# Antibody variants against a winged helix-turn-helix protein

The target, a winged helix-turn-helix domain-containing protein from Burkholderiaceae: MRTRNKPSKLNRAPIVDQIRRYTTARLQAVDKRAYSLQNLADKIEDRFQIKVHKSTVHRFLKVLGLHFAWEKAK

The starting antibody Fv, numbered sequentially along each chain: VH: EVQLVQSGAEVKKPGASVKVSCKASGYTFTDHTIHWVRQAPGQGLEWIGGILTVYGNTKYRQKFQGRVTMTADTSTSTVYMELSSLRSEDTAVYYCARPTPSQPIFLSNTALDVWGQGTLVTVSS VL: DVQVTQSPSSLSASVGDRVTITCRSSQSVLDDDGINYLSWYLHKPGKAPQLLIYEASNRASGVPDRFSGSGSGTDFTLTISSLQPEDFATYYCMQSSSSSNTFGQGTKVEIK

Folding the sequences together gives this model.
């Protein structure tokens, strides 16, 4: 049984491209803890004026198949 | 060729509003933000705000918050900037501008590559 | 509010001179993606501004290689290695941090 997520304001090509670029920057960063989910949520609000909670961002990263890149920061 | 073409000069009285248009061509309108910058006589450049054309989300410089409204019409590839409660110090040339391709859709973290020709707005009694 | 200050406010120079203009931002323009969001513009009377440098050091398309940008964080420099007659203009930096977009007050370059 598969649960389908509803469409998100984040699910537009320009915003997805930004999220992918930010994820790449996090992977290349020396201190990955400086690139938190809260920082990504704040970046999305700053760049697109879309207010979003970090939990929503995490769920959307899962939809994009990018969440594993965020789970390695320990 | 990427172009931004603005509406013609406007003369307004104090307290009125002005609405300047900026028609884009030569690129996919919804892939870029559009920003507005003005220059008053004898003054430097001043960023007013920007609009994410795909959704209509805006970001304004704080001093204009409450007086400026930016809208986008995707069917005509046109952005509008409306400035209300005009004062004589609002007399300026108003430019629309589009970001570099490296930062096409940002409301912040941007650099303005393609500029419209400018629209003179004169506010006088 | 981010404040941006250019130095000098004006200068006079001869064709062939090396010209240096500085830009100082009250807050770092280095974003957490590793990019300095600082750009430089040329503005001549009666014309729209022209982008010269973006992301601190990248020349915009069609900009001659005599223009170069450098710096990081809060302090930035535009250099014109050999001033040409067409380079008389007012030059602006713009910081584009997450909080706002702010131009410097401008630097007028006059040709002797």
């Amino acid at each position: 049984m598969r649960t389908r997520n509803k469409p998100s304001k984040l699910n537009r090509a320009p915003i997805v491209d930004q999220i992918r670029r930010y994820t790449t920057a996090r992977l290349q960063a020396v201190d990955k803890r400086a690139y938190s989910l809260q920082n990504l949520a704040d970046k999305i609000e700053d760049r697109f004026q879309i207010k979003v909670h970090k939990s929503t961002v995490h769920r959307f990263l899962k939809v994009l198949g990018l969440h594993f890149a965020w789970e390695k920061a320990k | 060729e990427v172009q931004l073409v603005q509406s013609g000069a406007e003369v307004k009285k104090p307290g009125a509003s002005v609405k300047v248009s900026c028609k884009a061509s030569g690129y996919t309108f919804t892939d870029h933000t559009i920003h507005w910058v003005r220059q008053a006589p004898g003054q430097g450049l001043e960023w007013i705000g920007g609009i994410l054309t795909v959704y209509g989300n805006t970001k304004y410089r704080q001093k204009f918050q409450g007086r400026v409204t930016m809208t986008a019409d995707t069917s005509t590839s046109t952005v509008y900037m409306e400035l209300s409660s005009l004062r004589s110090e609002d007399t300026a040339v108003y430019y629309c501008a589009r970001p570099t391709p490296s930062q096409p859709i940002f409301l912040s973290n941007t650099a303005l590559d393609v500029w419209g020709q400018g629209t003179l707005v004169t506010v006088s009694s | 509010d981010v404040q941006v200050t250019q130095s000098p406010s004006s200068l006079s120079a001869s064709v062939g001179d090396r010209v240096t203009i500085t830009c100082r931002s009250s807050q770092s323009v280095l974003d957490d993606d590793g990019i300095n969001y600082l750009s430089w513009y040329l503005h001549k009377p009666g014309k729209a501004p022209q982008l010269l440098i973006y992301e601190a050091s990248n020349r915009a398309s069609g900009v001659p290689d005599r223009f170069s940008g450098s710096g990081s964080g809060t302090d930035f420099t535009l250099t014109i290695s050999s001033l040409q007659p067409e380079d008389f203009a007012t030059y602006y930096c713009m910081q584009s941090s997450s909080s706002s977009n702010t131009f410097g007050q401008g630097t007028k370059v006059e040709i002797k």

The site centred on target K43, D46, R47 and F48, a helical stretch offering both charge and a hydrophobic surface. CDR-H3 lay against R47 and F48 and reached P14, Q18 and R21. CDR-H2 extended from D46 to the loop residues K9 and R12, while acidic CDR-L1 faced K43 and R47. Binder residues are marked VH or VL, and unmarked residues belong to the target.

All structures and binding outcomes here were computed predictions, not measurements.

## Around target K43 to Q49

Round 1 tried VL D31E, at an aspartate that formed salt bridges with K43 and R47. What it did, basically, was leave predicted binding about as it was. The longer glutamate kept K43 but lost R47, which suggested that this particular link to R47 was dispensable. The starting design remained the current lead.

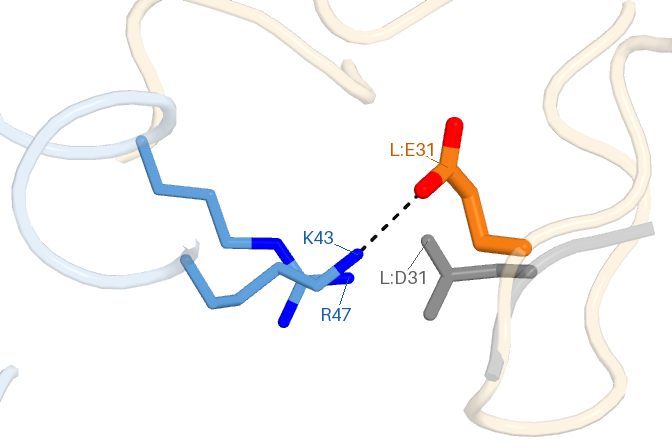
VL D31E beside target K43 and R47, with the old side chain gray, the new one orange and target residues blue. These views use one predicted model apiece and draw its polar contacts as dashes; the description keeps to bonds found in a majority of the models.

Round 2 combined VH K59A/S102G. The lysine had paired with D46 and rested against Q49, and the serine backbone had hydrogen-bonded to R21. This variant was predicted to bind more loosely and could not be placed reliably. Losing the salt bridge was a plausible cause, though glycine might also have loosened CDR-H3.

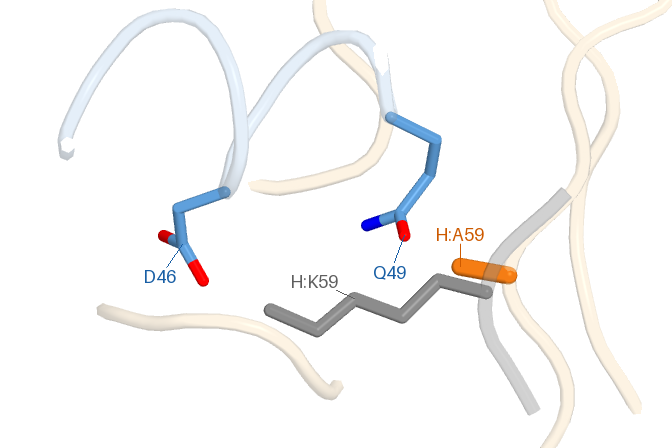
VH K59A with target D46 and Q49.

In round 3, VH L107Q replaced a leucine that lay against F48 and Q49 and shared a main-chain hydrogen bond with R47. With glutamine introduced, the modelled complex was weaker. No dependable pose emerged, but a polar amide probably suited the F48 ring less well than leucine did.

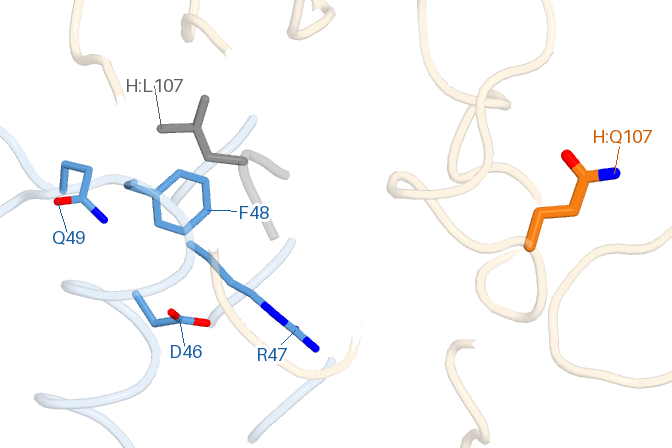
VH L107Q laid onto the earlier design's pose, with target D46, R47, F48 and Q49.

Round 4 looked at VH D31S/VH N109D/VL Y37S. The aspartate had no consistent target partner, the asparagine hydrogen-bonded to R47, and the tyrosine grazed that same arginine. The predicted call was reduced binding. With the geometry uncertain and the substitutions bundled, the contacts did not explain the loss.

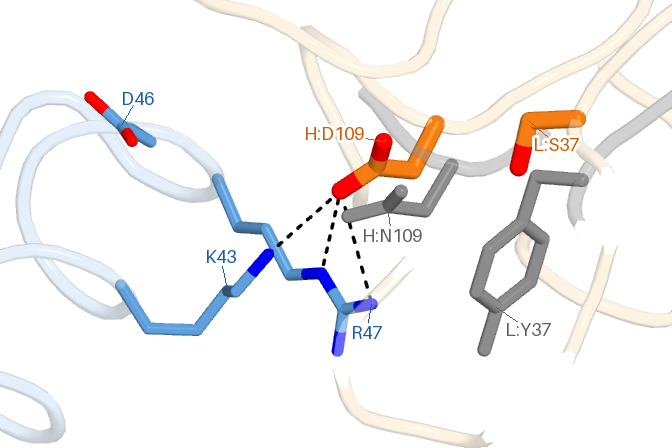
VH N109D and VL Y37S near target K43, D46 and R47.

Round 5 brought VH S108T/VL D31E/VL G34Y. The serine had hydrogen-bonded to D46, the aspartate had bridged to K43 and R47, and the glycine had brushed Y35. For predicted binding, the combination was detrimental, and its pose was unresolved. Since VL D31E alone had been tolerated, added bulk at the other positions was the likelier cause.

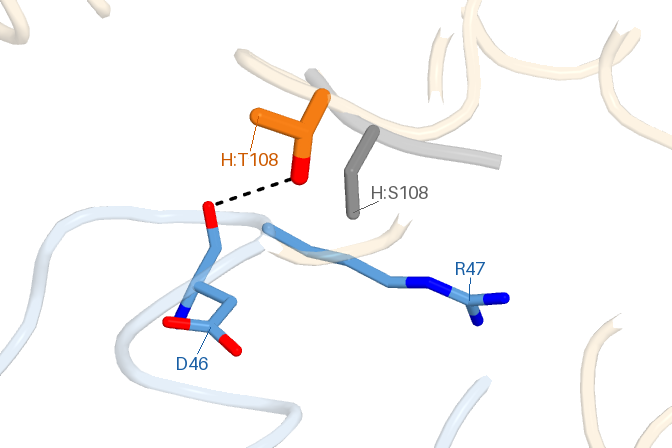
VH S108T next to target D46 and R47.

## The flank from target K9 to R21

Round 6, still on the starting design, made VH F106Y, where the ring leaned on Q18 and R47. Predicted affinity stayed roughly level. Tyrosine kept those contacts, hydrogen-bonded to both residues and also reached F48. The new bonds may only have repaid the cost of stripping water from the polar groups.

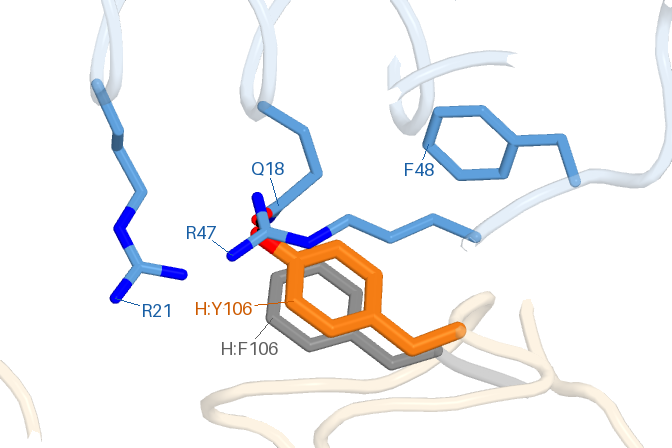
VH F106Y among target Q18, R21, R47 and F48.

Round 7 tested VH Y55F, at a tyrosine that hydrogen-bonded to the K9 backbone and lay along R12. In effect, this left computed binding about unchanged. The variant had no trustworthy pose, however, so it was weak evidence that the hydroxyl was expendable. The current lead stood.

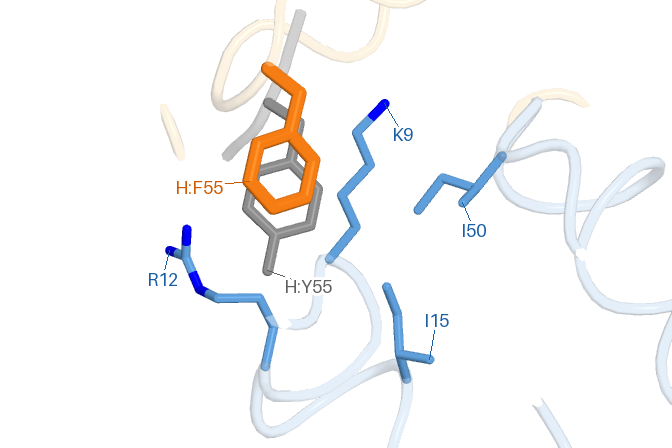
VH Y55F with target K9, R12, I15 and I50.

Round 8 introduced VH T100A/VH I105T/VL S96I. Of the old residues, only the isoleucine touched the target steadily, at P14 and F48. This variant was predicted to bind far more tightly and became the current lead.

VH T105 kept only P14, and neither VH A100 nor VL I96 made a lasting contact. Nearby, VH P104 settled against R21, while VH K59 left Q49 and the hydrogen bonds from VH S108 to D46 and VH N109 to R47 disappeared. CDR-H3 may have reseated, but no single substitution could be credited.

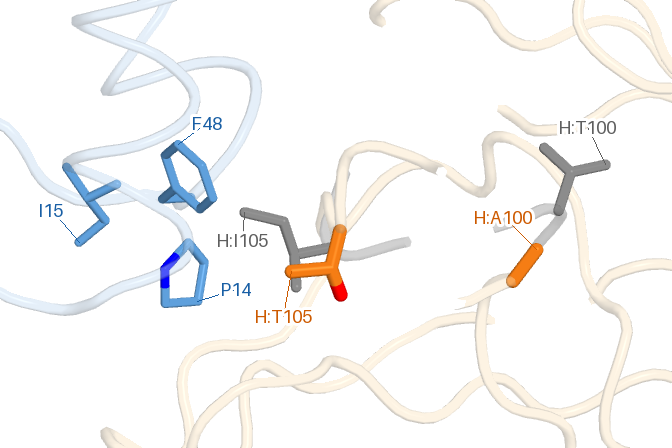
VH I105T and VH T100A with target P14, I15 and F48.

Round 9 added VH Y55F/N57T to that lead. There, the tyrosine touched K9, R12 and I50 and hydrogen-bonded to R12 and the K9 backbone, while the asparagine bonded to the backbones of F48 and Q49. With the pair introduced, the predicted complex was weaker. Phenylalanine added I15 but lost the hydrogen bonds, and threonine kept the bond to F48 while merely touching Q49. Trading polar bonds for packing probably cost something, at either position or both.

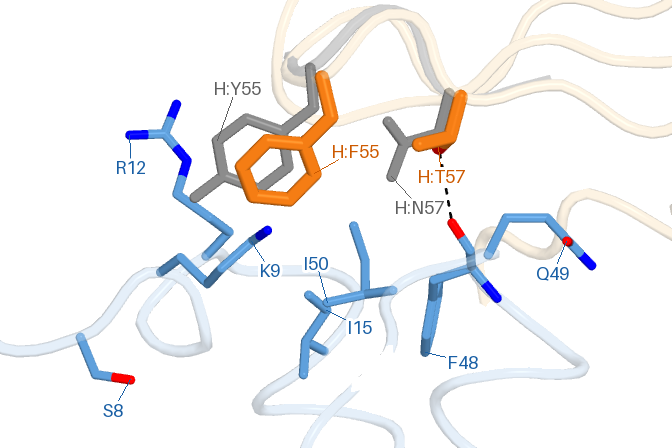
VH Y55F/N57T with target residues including K9, R12, F48 and Q49.

## CDR-H3 over target P14 and F48

Round 10 examined VH T105S, removing a methyl group from the threonine that sat on P14. The predicted call was enhanced binding, and the substitution was carried forward. Serine only skimmed P14 and F48, and VL D32 lost its packing against Y35. The contacts offered no clear explanation, though a smaller residue may have let the loop sit more comfortably.

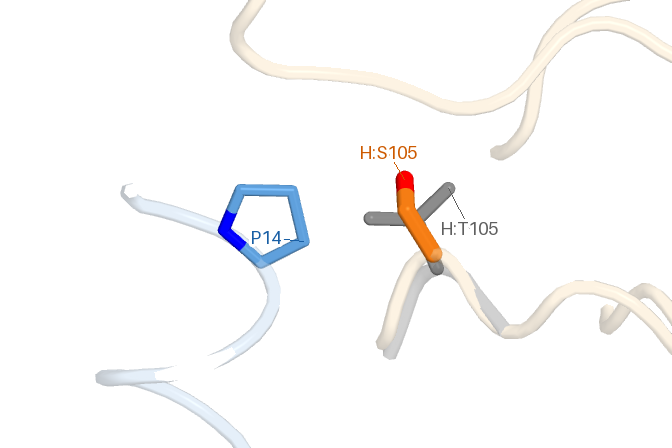
VH T105S beside target P14.

Round 11 tried VH F106T/VL I96S. The phenylalanine had contacted Q18, R47 and F48, and the isoleucine, now reverting to serine, had just reached R47. For modelled binding, the pair was beneficial, and this became the current lead. Threonine held R47 and F48 but released Q18, VL S96 had no steady partner, and VH N109 came to rest on R47. Relief of crowding was plausible, although this round alone could not separate the substitutions.

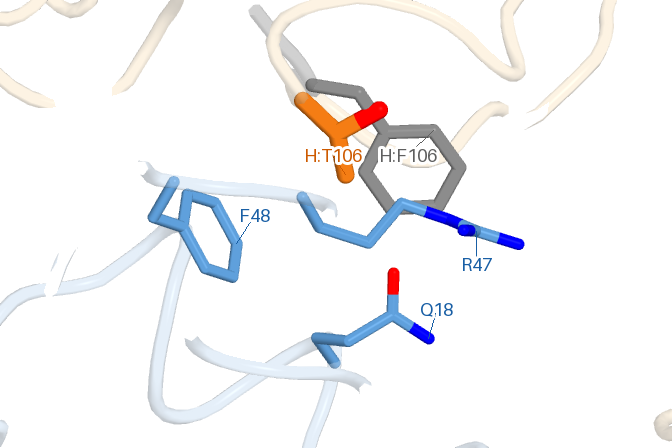
VH F106T with target Q18, R47 and F48.

## The VH loops around target D46 and F48

Round 12 made VH Y55F/S108K. The tyrosine still hydrogen-bonded to K9 and R12 and touched I50, whereas the serine only grazed R47. Predicted affinity fell sharply relative to the current lead. Phenylalanine kept the packing without the hydrogen bonds. VH K108 lay against D46 and R47 and formed a salt bridge with D46, while VH K59 lost its hold on that aspartate. The new lysine may have displaced a better partner, though the missing hydroxyl could also have contributed.

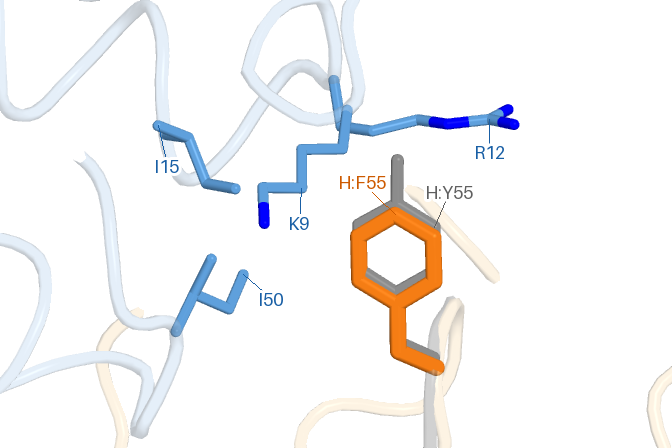
VH Y55F among target K9, R12, I15 and I50.

Round 13 reversed a charge with VH K59E, where the lysine engaged both the carboxylate and the backbone of D46. What this did was greatly reduce predicted binding. Glutamate hydrogen-bonded to Q49 instead, and new links to R47 from VH N109 and VL D33 did not compensate. Most likely, attraction to D46 had turned into repulsion, a reading compatible with round 2.

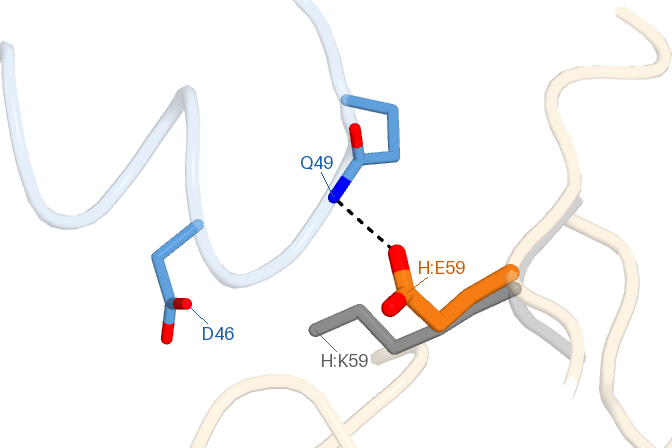
VH K59E near target D46 and Q49.

Round 14 tested VH L52E, at a leucine nestled against P14 and F48. This variant was expected to bind far more loosely, and its placement was uncertain. Proline and phenylalanine side chains offer a carboxylate little in exchange for its lost water, which probably accounted for the penalty.

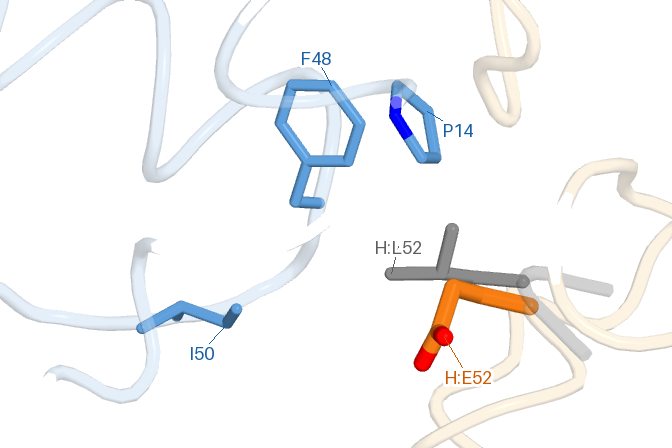
VH L52E with target P14, F48 and I50.

Round 15 restored the ring with VH T106F, where threonine touched R47 and F48. With phenylalanine back, the modelled complex was weaker, so threonine stayed. The ring kept those contacts and regained Q18, perhaps at the price of crowding the loop. Because VL S96 was unchanged, this comparison isolated a preference for threonine at VH 106.

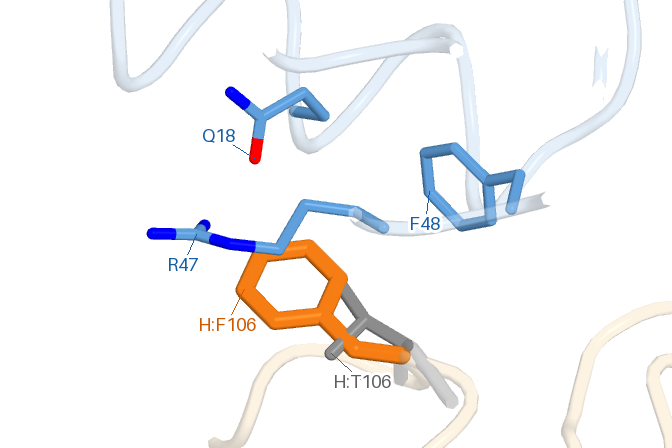
VH T106F beside target Q18, R47 and F48.

## The interface as a whole

The best design came from round 11. It carried VH T100A/I105S/F106T with the starting VL and was predicted to bind far better than the start, through a confidently modelled interface.

Its sequence: VH: EVQLVQSGAEVKKPGASVKVSCKASGYTFTDHTIHWVRQAPGQGLEWIGGILTVYGNTKYRQKFQGRVTMTADTSTSTVYMELSSLRSEDTAVYYCARPAPSQPSTLSNTALDVWGQGTLVTVSS VL: DVQVTQSPSSLSASVGDRVTITCRSSQSVLDDDGINYLSWYLHKPGKAPQLLIYEASNRASGVPDRFSGSGSGTDFTLTISSLQPEDFATYYCMQSSSSSNTFGQGTKVEIK

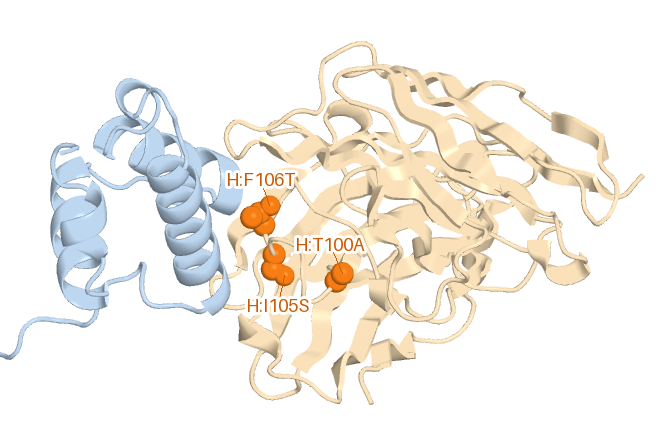
The whole final complex, with the target pale blue, the binder pale orange and side chains that differ from the start as orange spheres.

The predictions favored hydrophobic cover for F48, supplied by VH L52 and VH L107, with the latter's backbone bonded to R47. Around that core, the best design matched charges: VH K59 opposite D46, VL D31 opposite K43 and R47, and VL D32 opposite K43. Glutamate was tolerated at VL 31 in the starting design. VH Y55 and VH N57 supplied hydrogen bonds to the target backbone and looked worth keeping, though neither was shown to be individually essential.

In CDR-H3, the predictions favored small polar residues, serine at VH 105 and threonine at VH 106, even though larger ones touched more of the target. They disfavored an acid at VH 52 or VH 59, glutamine at VH 107 and, less certainly, a lysine at VH 108 competing for D46.